Interviewer: The target is a CBS domain-containing protein from Gammaproteobacteria.

Target sequence: MSDLTVSALMGKHPMAIALGTELTEVVEQLLQHKASGLPVVDANQRVVGFVSEQDCLRKLLVSSYHCEGSLIVDEFMHGEPLTVKESDSVVDVAEQMVNQKPKVYPVVDDQKRLVGLLSRHQVLRALKDTRRACDA

Starting binder: SLPKMMMAGLKRRLAAFRAEQRAARNAVMDGYEAGMEEVEENGGDEELAEEVEDIKNELFSQLTQIEAVFLAFIREKKKIVKKMMKQ

Predicted complex (target, then binder):
């Protein structure tokens, strides 16, 4: 029973960016939530991408003269986001975080619908607590 | 022409929707801030703070769901209007 899964740690009601959102709105949402990046979802809540503050910054610099609300997240998001599933082992996810260094994973179900977010902070806290249990 | 008028109408509806969504997100944050002030007034009750956070996150999730559906609808309508412009 000491096996921790992503479902035990993940944040529910995950924040996401809707597919089709304009660059300026993406930036506002990232700043409002103090998020370095968020998943992008379609009308069926399927994760179709991931967008970061760095992606937005890069795009703003390139389009410095015509920063109108015509650019949408579809055009600059990462289209093959790294995700995890509810049933995944937290230890396995932690190993992925060390190697690939994401701060946040979208958590998806079998139909790739967004069901949660798992942050590095949550994983760190869980592993610390597991170590305490081993000392008992 | 009719297709050009329809495209202009879709753009106006989209702009209005985005303004409404921004206002709704700001209202969610206002409610969250008020709820967290109540938490502080109650000695930083962790269960109350968690409930306030959960409500905020649920409301944002619902706003995103509505936005994703609306934007998909607008995209589909734009495709139809653009086909009419080619004919």
């Amino acid at each position: 029973m000491s096996d921790l899964t992503v479902s035990a740690l993940m944040g529910k009601h995950p924040m996401a960016i809707a597919l089709g959102t304009e660059l300026t709105e993406v930036v506002e949402q990232l700043l409002q939530h103090k998020a370095s990046g968020l998943p992008v979802v379609d009308a069926n809540q399927r994760v179709v991408g991931f967008v970061s503050e760095q992606d937005c910054l890069r795009k703003l610099l390139v389009s410095s003269y015509h920063c109108e609300g015509s650019l949408i997240v579809d055009e600059f998001m990462h289209g093959e986001p790294l995700t995890v599933k509810e049933s995944d082992s937290v230890v396995d996810v932690a190993e992925q975080m060390v190697n690939q260094k994401p701060k946040v994973y979208p958590v998806v179900d079998d139909q790739k619908r967004l069901v949660g977010l798992l942050s590095r902070h949550q994983v760190l806290r869980a592993l610390k607590d597991t170590r305490r249990a081993c000392d008992a | 022409s009719l297709p050009k008028m329809m495209m202009a109408g879709l753009k106006r509806r989209l702009a209005a929707f985005r303004a409404e969504q921004r206002a709704a997100r700001n209202a969610v944050m206002d409610g969250y801030e008020a709820g967290m002030e109540e938490v502080e007034e109650n000695g930083g009750d962790e269960e109350l703070a968690e409930e306030v956070e959960d409500i905020k996150n649920e409301l944002f999730s619902q706003l995103t769901q509505i936005e994703a559906v609306f934007l998909a609808f607008i995209r589909e309508k734009k495709k139809i209007v653009k086909k009419m412009m080619k004919q």

All structures and binding changes here are computed, not measured.

The first step edits the binder's second helix: F to Y at position 60 and L to K at position 71. F60 touches target Q32 and H33, and L71 touches G20. Tighter or looser predicted binding?

Designer: Looser, so the start remains the incumbent. Y60 keeps its contacts and K71 forms a salt bridge with target E25, but binder R22 and R25 lose theirs. The lysine may merely displace existing partners.

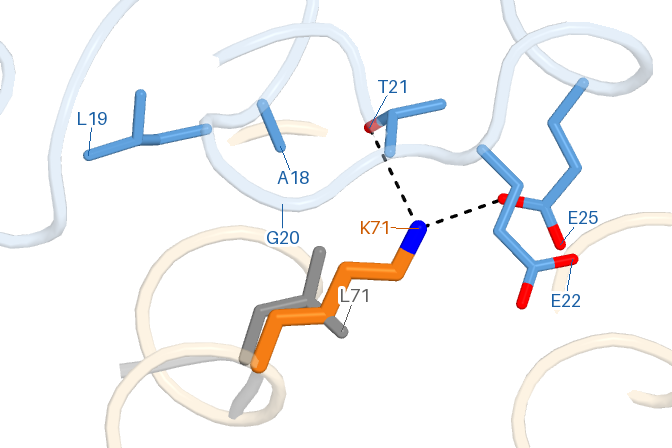
L to K at position 71 near target G20, T21 and E25, with the old side chain gray, the new orange and target residues blue. Here and below, any dashes link polar atoms that lie close in one sampled model; only those that persist from model to model count as bonds in the text.

Interviewer: Binder T64 rests on target A16 and A18 and hydrogen-bonds to the A16 backbone; binder E67 touches A18. What is the expected effect of T to S at position 64 with E to N at position 67?

Designer: Much weaker binding. N67 still touches A18, while S64 keeps the hydrogen bond but loses the packing. Threonine's methyl group probably helps cover those small alanines.

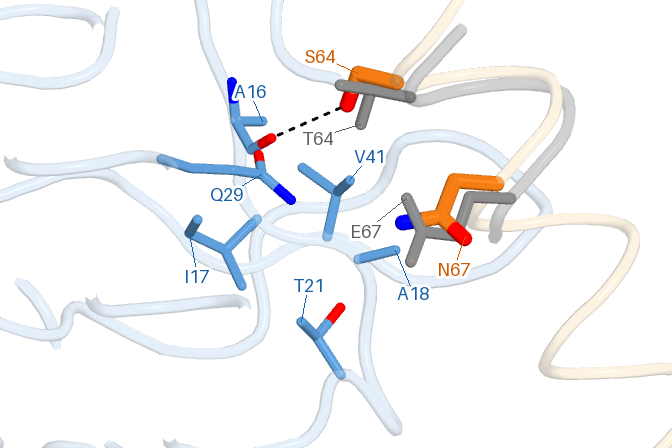
T to S at position 64 and E to N at position 67, near target A16 and A18.

Interviewer: Binder L71 touches target G20, and binder R75 pairs with target D74. Is L to N at position 71 with R to Q at position 75 predicted to be enhancing, neutral or detrimental?

Designer: Neutral, and the incumbent stays. Q75 gives up the salt bridge, while N71 hydrogen-bonds to the target's L19 backbone. Gain and loss may cancel.

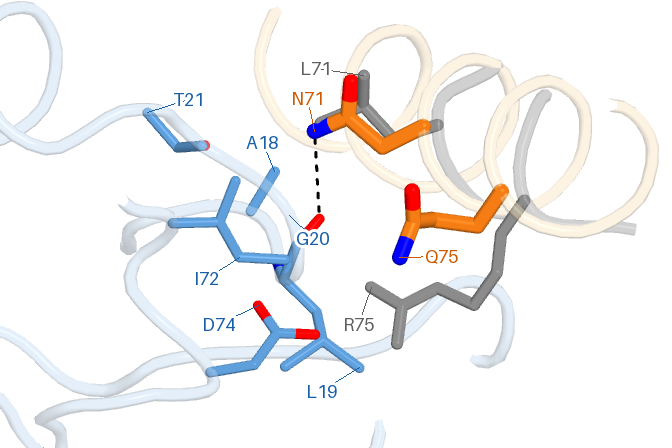
L to N at position 71 and R to Q at position 75, near target L19 and D74.

Interviewer: Next, M to F at position 29, on the binder's first helix against target Q32, and V to R at position 69, against target A43. A stronger or weaker predicted binder?

Designer: Stronger, and both edits carry forward. The partners are unchanged, so contacts don't explain it. Perhaps the larger side chains cover them better.

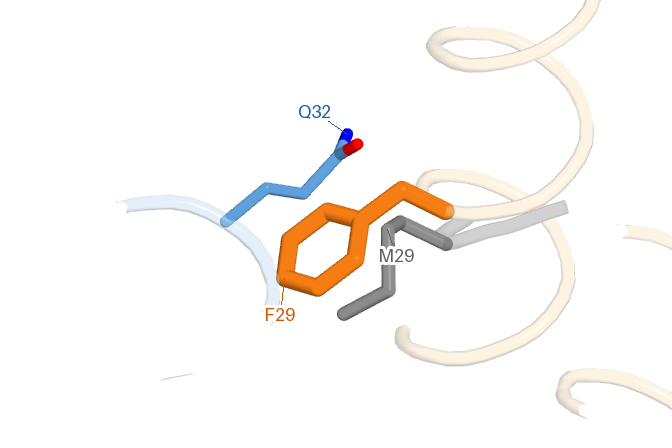
M to F at position 29, near target Q32.

Interviewer: Binder E58 touches target H13, and binder A68 sits against target A18. With E to S at position 58 and A to F at position 68, does the modelled grip tighten?

Designer: It loosens greatly, and the binder has no reliable placement. A ring may not fit where alanine sat, though the shorter serine could also contribute.

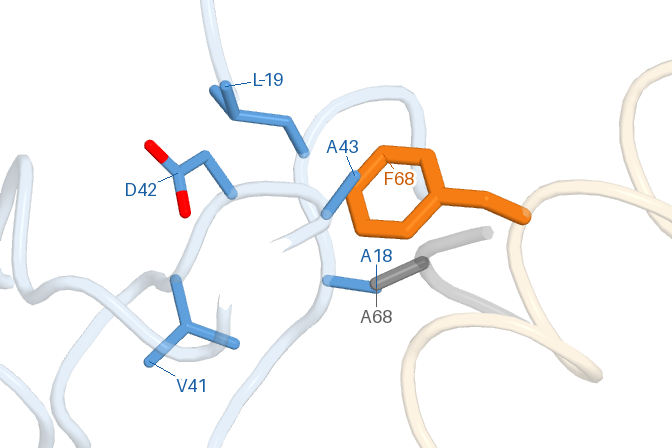
A to F at position 68, near target A18, D42 and A43.

Interviewer: Now E to I at position 58, beside target H13, and Q to M at position 65, beside target Q45. Should I expect binding to change?

Designer: Yes, for the better, giving a new incumbent. Both keep their partners. Nonpolar side chains plausibly cost less to bury there than polar ones.

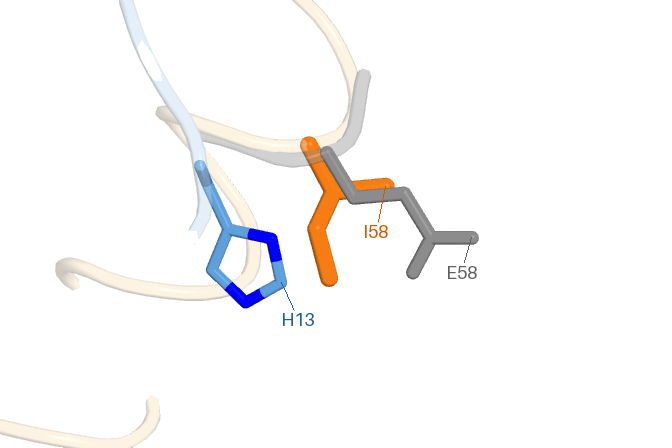
E to I at position 58, near target H13.

Interviewer: Binder D54 touches target H13, and binder L71 touches G20. Tighter or looser predicted binding after D to F at position 54 and L to N at position 71?

Designer: Far looser. F54 still meets H13 and N71 bonds to the L19 backbone, but binder R25 loses its bridge to target E25. N71 appeared in a neutral pair earlier, which casts suspicion on F54 without isolating it.

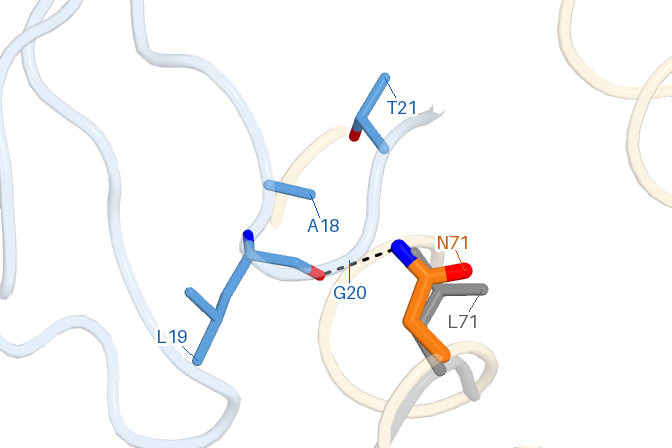
L to N at position 71, near target L19 and G20.

Interviewer: Binder R18 pairs with target E22 and hydrogen-bonds to the G20 backbone; binder R25 pairs with target E25 and touches Q29. What do you expect from R to Y at both positions 18 and 25?

Designer: Greatly diminished binding, with no dependable pose. Uncharged tyrosines cannot make those salt bridges, a likely cause.

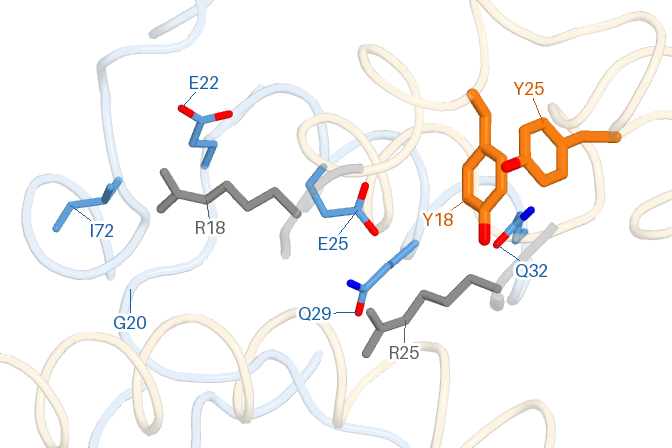
R to Y at positions 18 and 25, overlaid on the incumbent's pose near target E22 and E25.

Interviewer: Binder N57 touches target M15, and binder E67 touches A18. How would you classify the predicted effect of N to D at position 57 with E to L at position 67?

Designer: Strongly detrimental, and the complex becomes uncertain. A charge beside the nonpolar M15 could be costly, but either edit may be responsible.

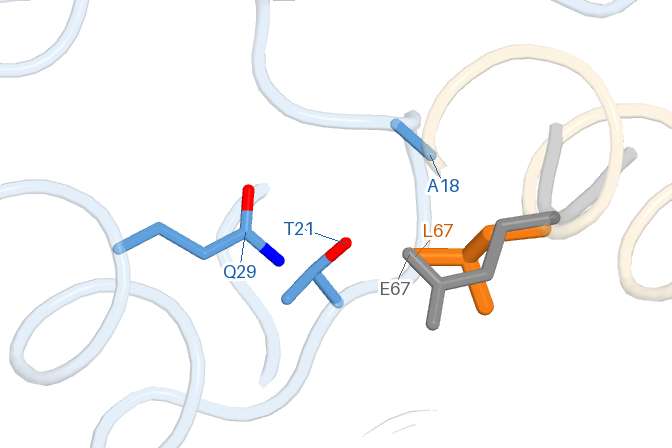
E to L at position 67, overlaid on the incumbent's pose near target A18 and Q29.

Interviewer: Take F to M at position 29, against target Q32, and R to Q at position 69, against target A43. Stronger or weaker in the prediction?

Designer: Weaker, although both partners remain. That fits the earlier gain from F29 and R69, without revealing which matters more.

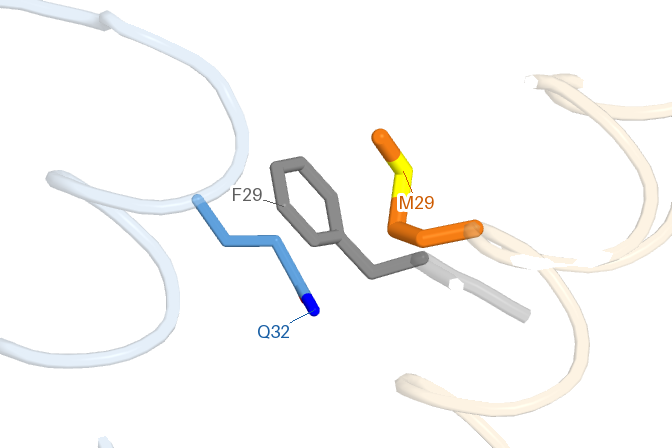
F to M at position 29, near target Q32.

Interviewer: Binder R18 engages target G20 and E22, and binder F60 now lies against target M15 and H33. Is the modelled hold tighter with R to Y at position 18 and F to W at position 60?

Designer: No, far looser, with no trustworthy arrangement. The charge pairing with E22 is gone again, and tryptophan may be too bulky.

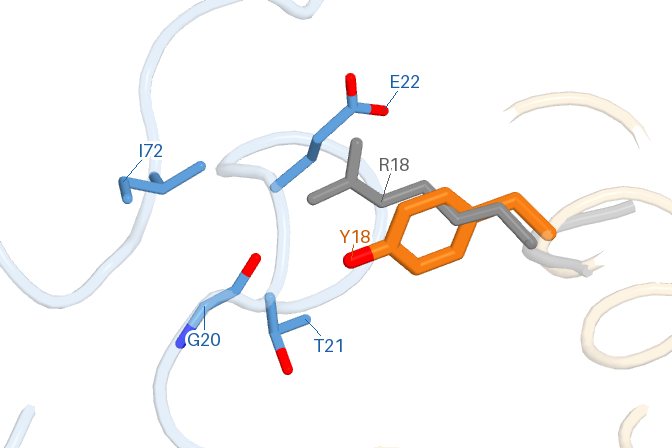
R to Y at position 18, overlaid on the incumbent's pose near target G20 and E22.

Interviewer: Should I expect F to Y at position 29, beside target Q32, and F to H at position 60, beside target M15 and H33, to leave binding intact?

Designer: Expect a large change for the worse, with the binder's placement unresolved. Both rings become more polar, which may hinder their burial.

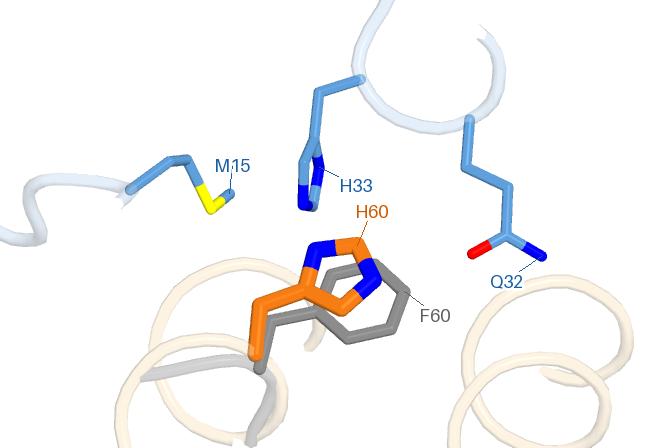
F to H at position 60, overlaid on the incumbent's pose near target M15 and H33.

Interviewer: Binder N26 hydrogen-bonds to target Q32, and binder S61 only grazes target P14. Tighter or looser predicted binding after N to D at position 26 and S to M at position 61?

Designer: Tighter, and this becomes the incumbent. D26 keeps the hydrogen bond, M61 reaches target M15, A16 and Q45, and binder M65 adds contact with A43. Methionine seems to fill space serine left empty, though D26 may contribute.

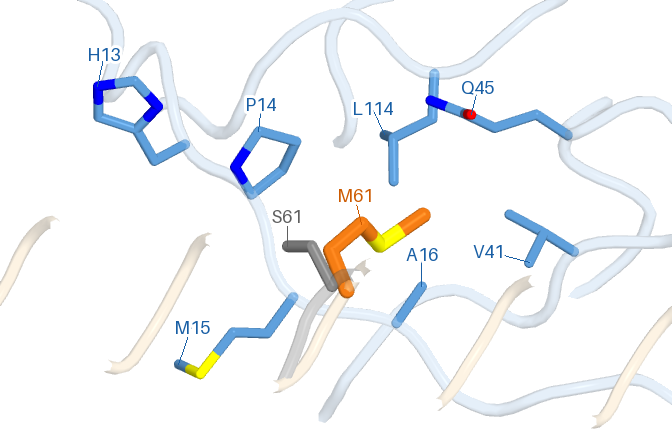
S to M at position 61, near target M15, A16 and Q45.

Interviewer: Binder N57 touches target H13 and M15, and binder I58 touches H13. What is the expected effect of N to L at position 57 and I to L at position 58?

Designer: Sharply reduced binding, and no convincing pose. Shape may matter around H13, since nonpolar character alone doesn't suffice.

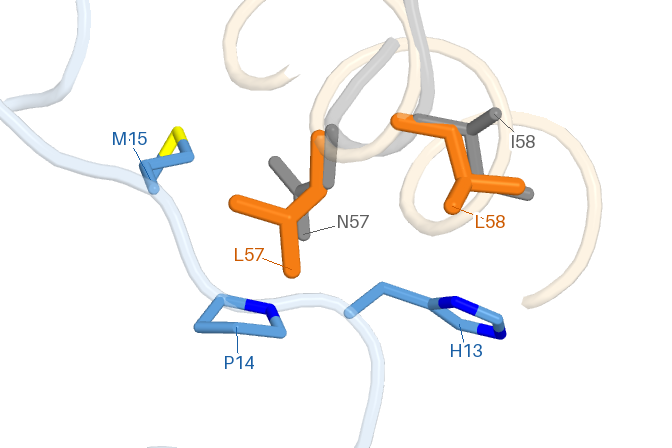
N to L at position 57 and I to L at position 58, overlaid on the incumbent's pose near target H13 and M15.

Interviewer: Consider R to N at position 18 and R to Y at position 25, where the arginines pair with target E22 and E25. Enhancing, neutral or detrimental, as modelled?

Designer: Severely detrimental, leaving the docking uncertain. Asparagine can hydrogen-bond, but probably lacks the reach and charge needed, and the E25 pairing goes too.

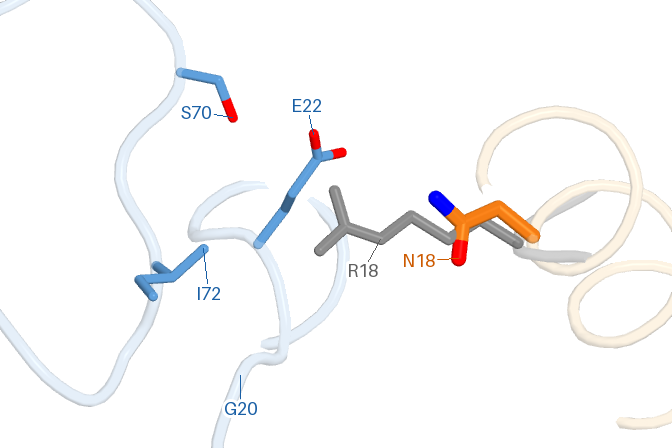
R to N at position 18, overlaid on the incumbent's pose near target G20 and E22.

Interviewer: Binder M65 touches target A43 and Q45, and binder L71 touches G20. Do M to K at position 65 and L to F at position 71 give a stronger or weaker predicted binder?

Designer: Neither, so the incumbent stays. F71 spreads across target A18 through T21, but K65 loses A43, binder M61 loses M15 and A16, and binder D26 loses its hydrogen bond. These changes seem to offset each other.

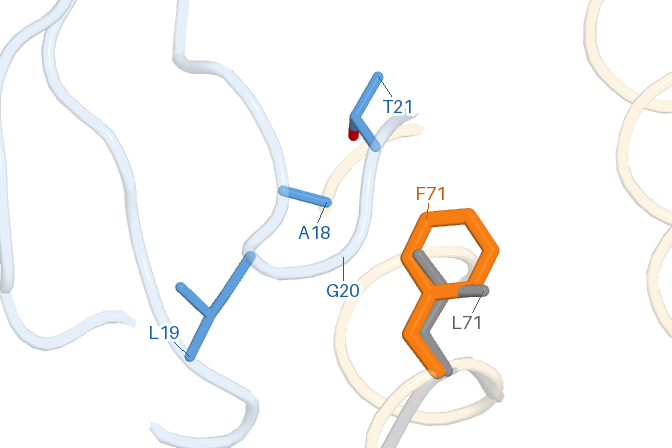
L to F at position 71, near target A18 through T21.

Interviewer: Binder R25 meets target E25 and Q29, and binder D54 meets H13. Does the predicted grip tighten with R to F at position 25 and D to T at position 54?

Designer: It slackens drastically, with no credible pose. An aromatic again replaces the arginine facing an acid, the likelier cause, though T54 may share the blame.

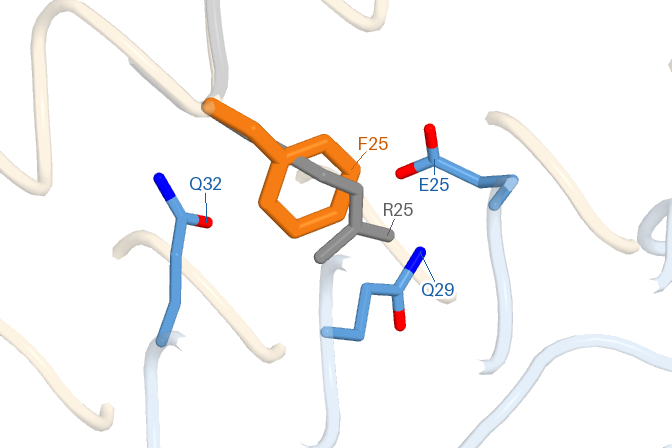
R to F at position 25, overlaid on the incumbent's pose near target E25 and Q29.

Interviewer: Binder R18 engages target G20 and E22, and binder M61 covers M15, A16 and Q45. Should I expect R to T at position 18 and M to A at position 61 to change binding?

Designer: Yes, much for the worse. T18 only rests against target E25, and A61 just brushes P14. Both look too short to maintain the old contacts.

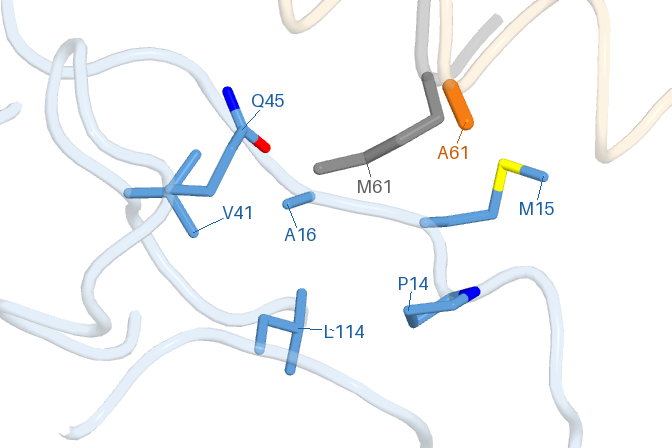
M to A at position 61, near target P14, M15, A16 and Q45.

Interviewer: Binder R22 pairs with target E25 and hydrogen-bonds to Q32, while binder R69 touches A43. Tighter or looser predicted binding after R to N at position 22 and R to M at position 69?

Designer: Much looser. N22 scarcely reaches target E25 and E28, M69 skims A43, and binder M61 loses its packing. Losing the arginines may let the binder shift.

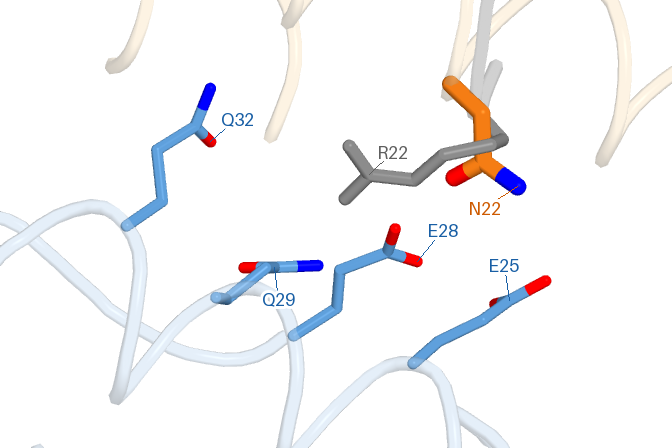
R to N at position 22, near target E25, E28 and Q32.

Interviewer: Which design is best overall?

Designer: The one carrying D26, F29, I58, M61, M65 and R69. It has a confidently modelled interface and is predicted to bind far better than the start.

Its sequence: SLPKMMMAGLKRRLAAFRAEQRAARDAVFDGYEAGMEEVEENGGDEELAEEVEDIKNILFMQLTMIEARFLAFIREKKKIVKKMMKQ

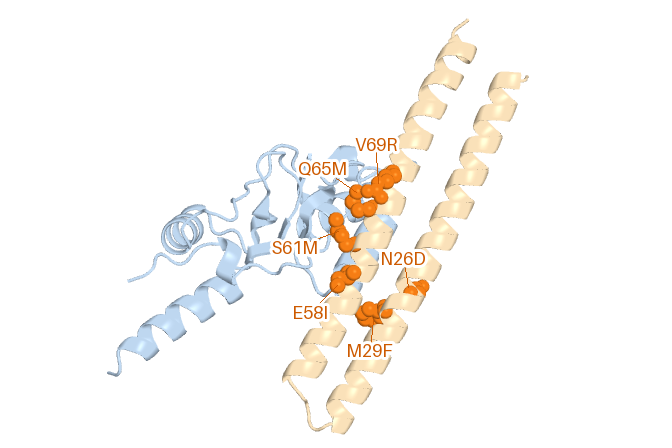
The final complex, target pale blue and binder pale orange, with side chains changed from the start as orange spheres.

Interviewer: What does this target want from a binder?

Designer: The predictions favor long, positive side chains on the binder's first helix: R18, R22 and R25 facing target E22 and E25. Nearby, binder D26 and F29 meet target Q32.

On the second helix, they favor nonpolar packing: I58 on target H13, F60 on H33, M61 across M15, A16 and Q45, and M65 on A43 and Q45. They also favor threonine at binder position 64, bonding to the target's A16 backbone, a small residue at 68 against A18, and arginine at 69 against A43. Position 71 appears more adaptable.

They disfavor replacing the first helix's interface arginines with uncharged residues, shrinking 61 or 64, enlarging 68, or changing F60. Variants altering binder D54, N57 or E67 also fared poorly. Because the edits came in pairs, each single-position preference remains an inference.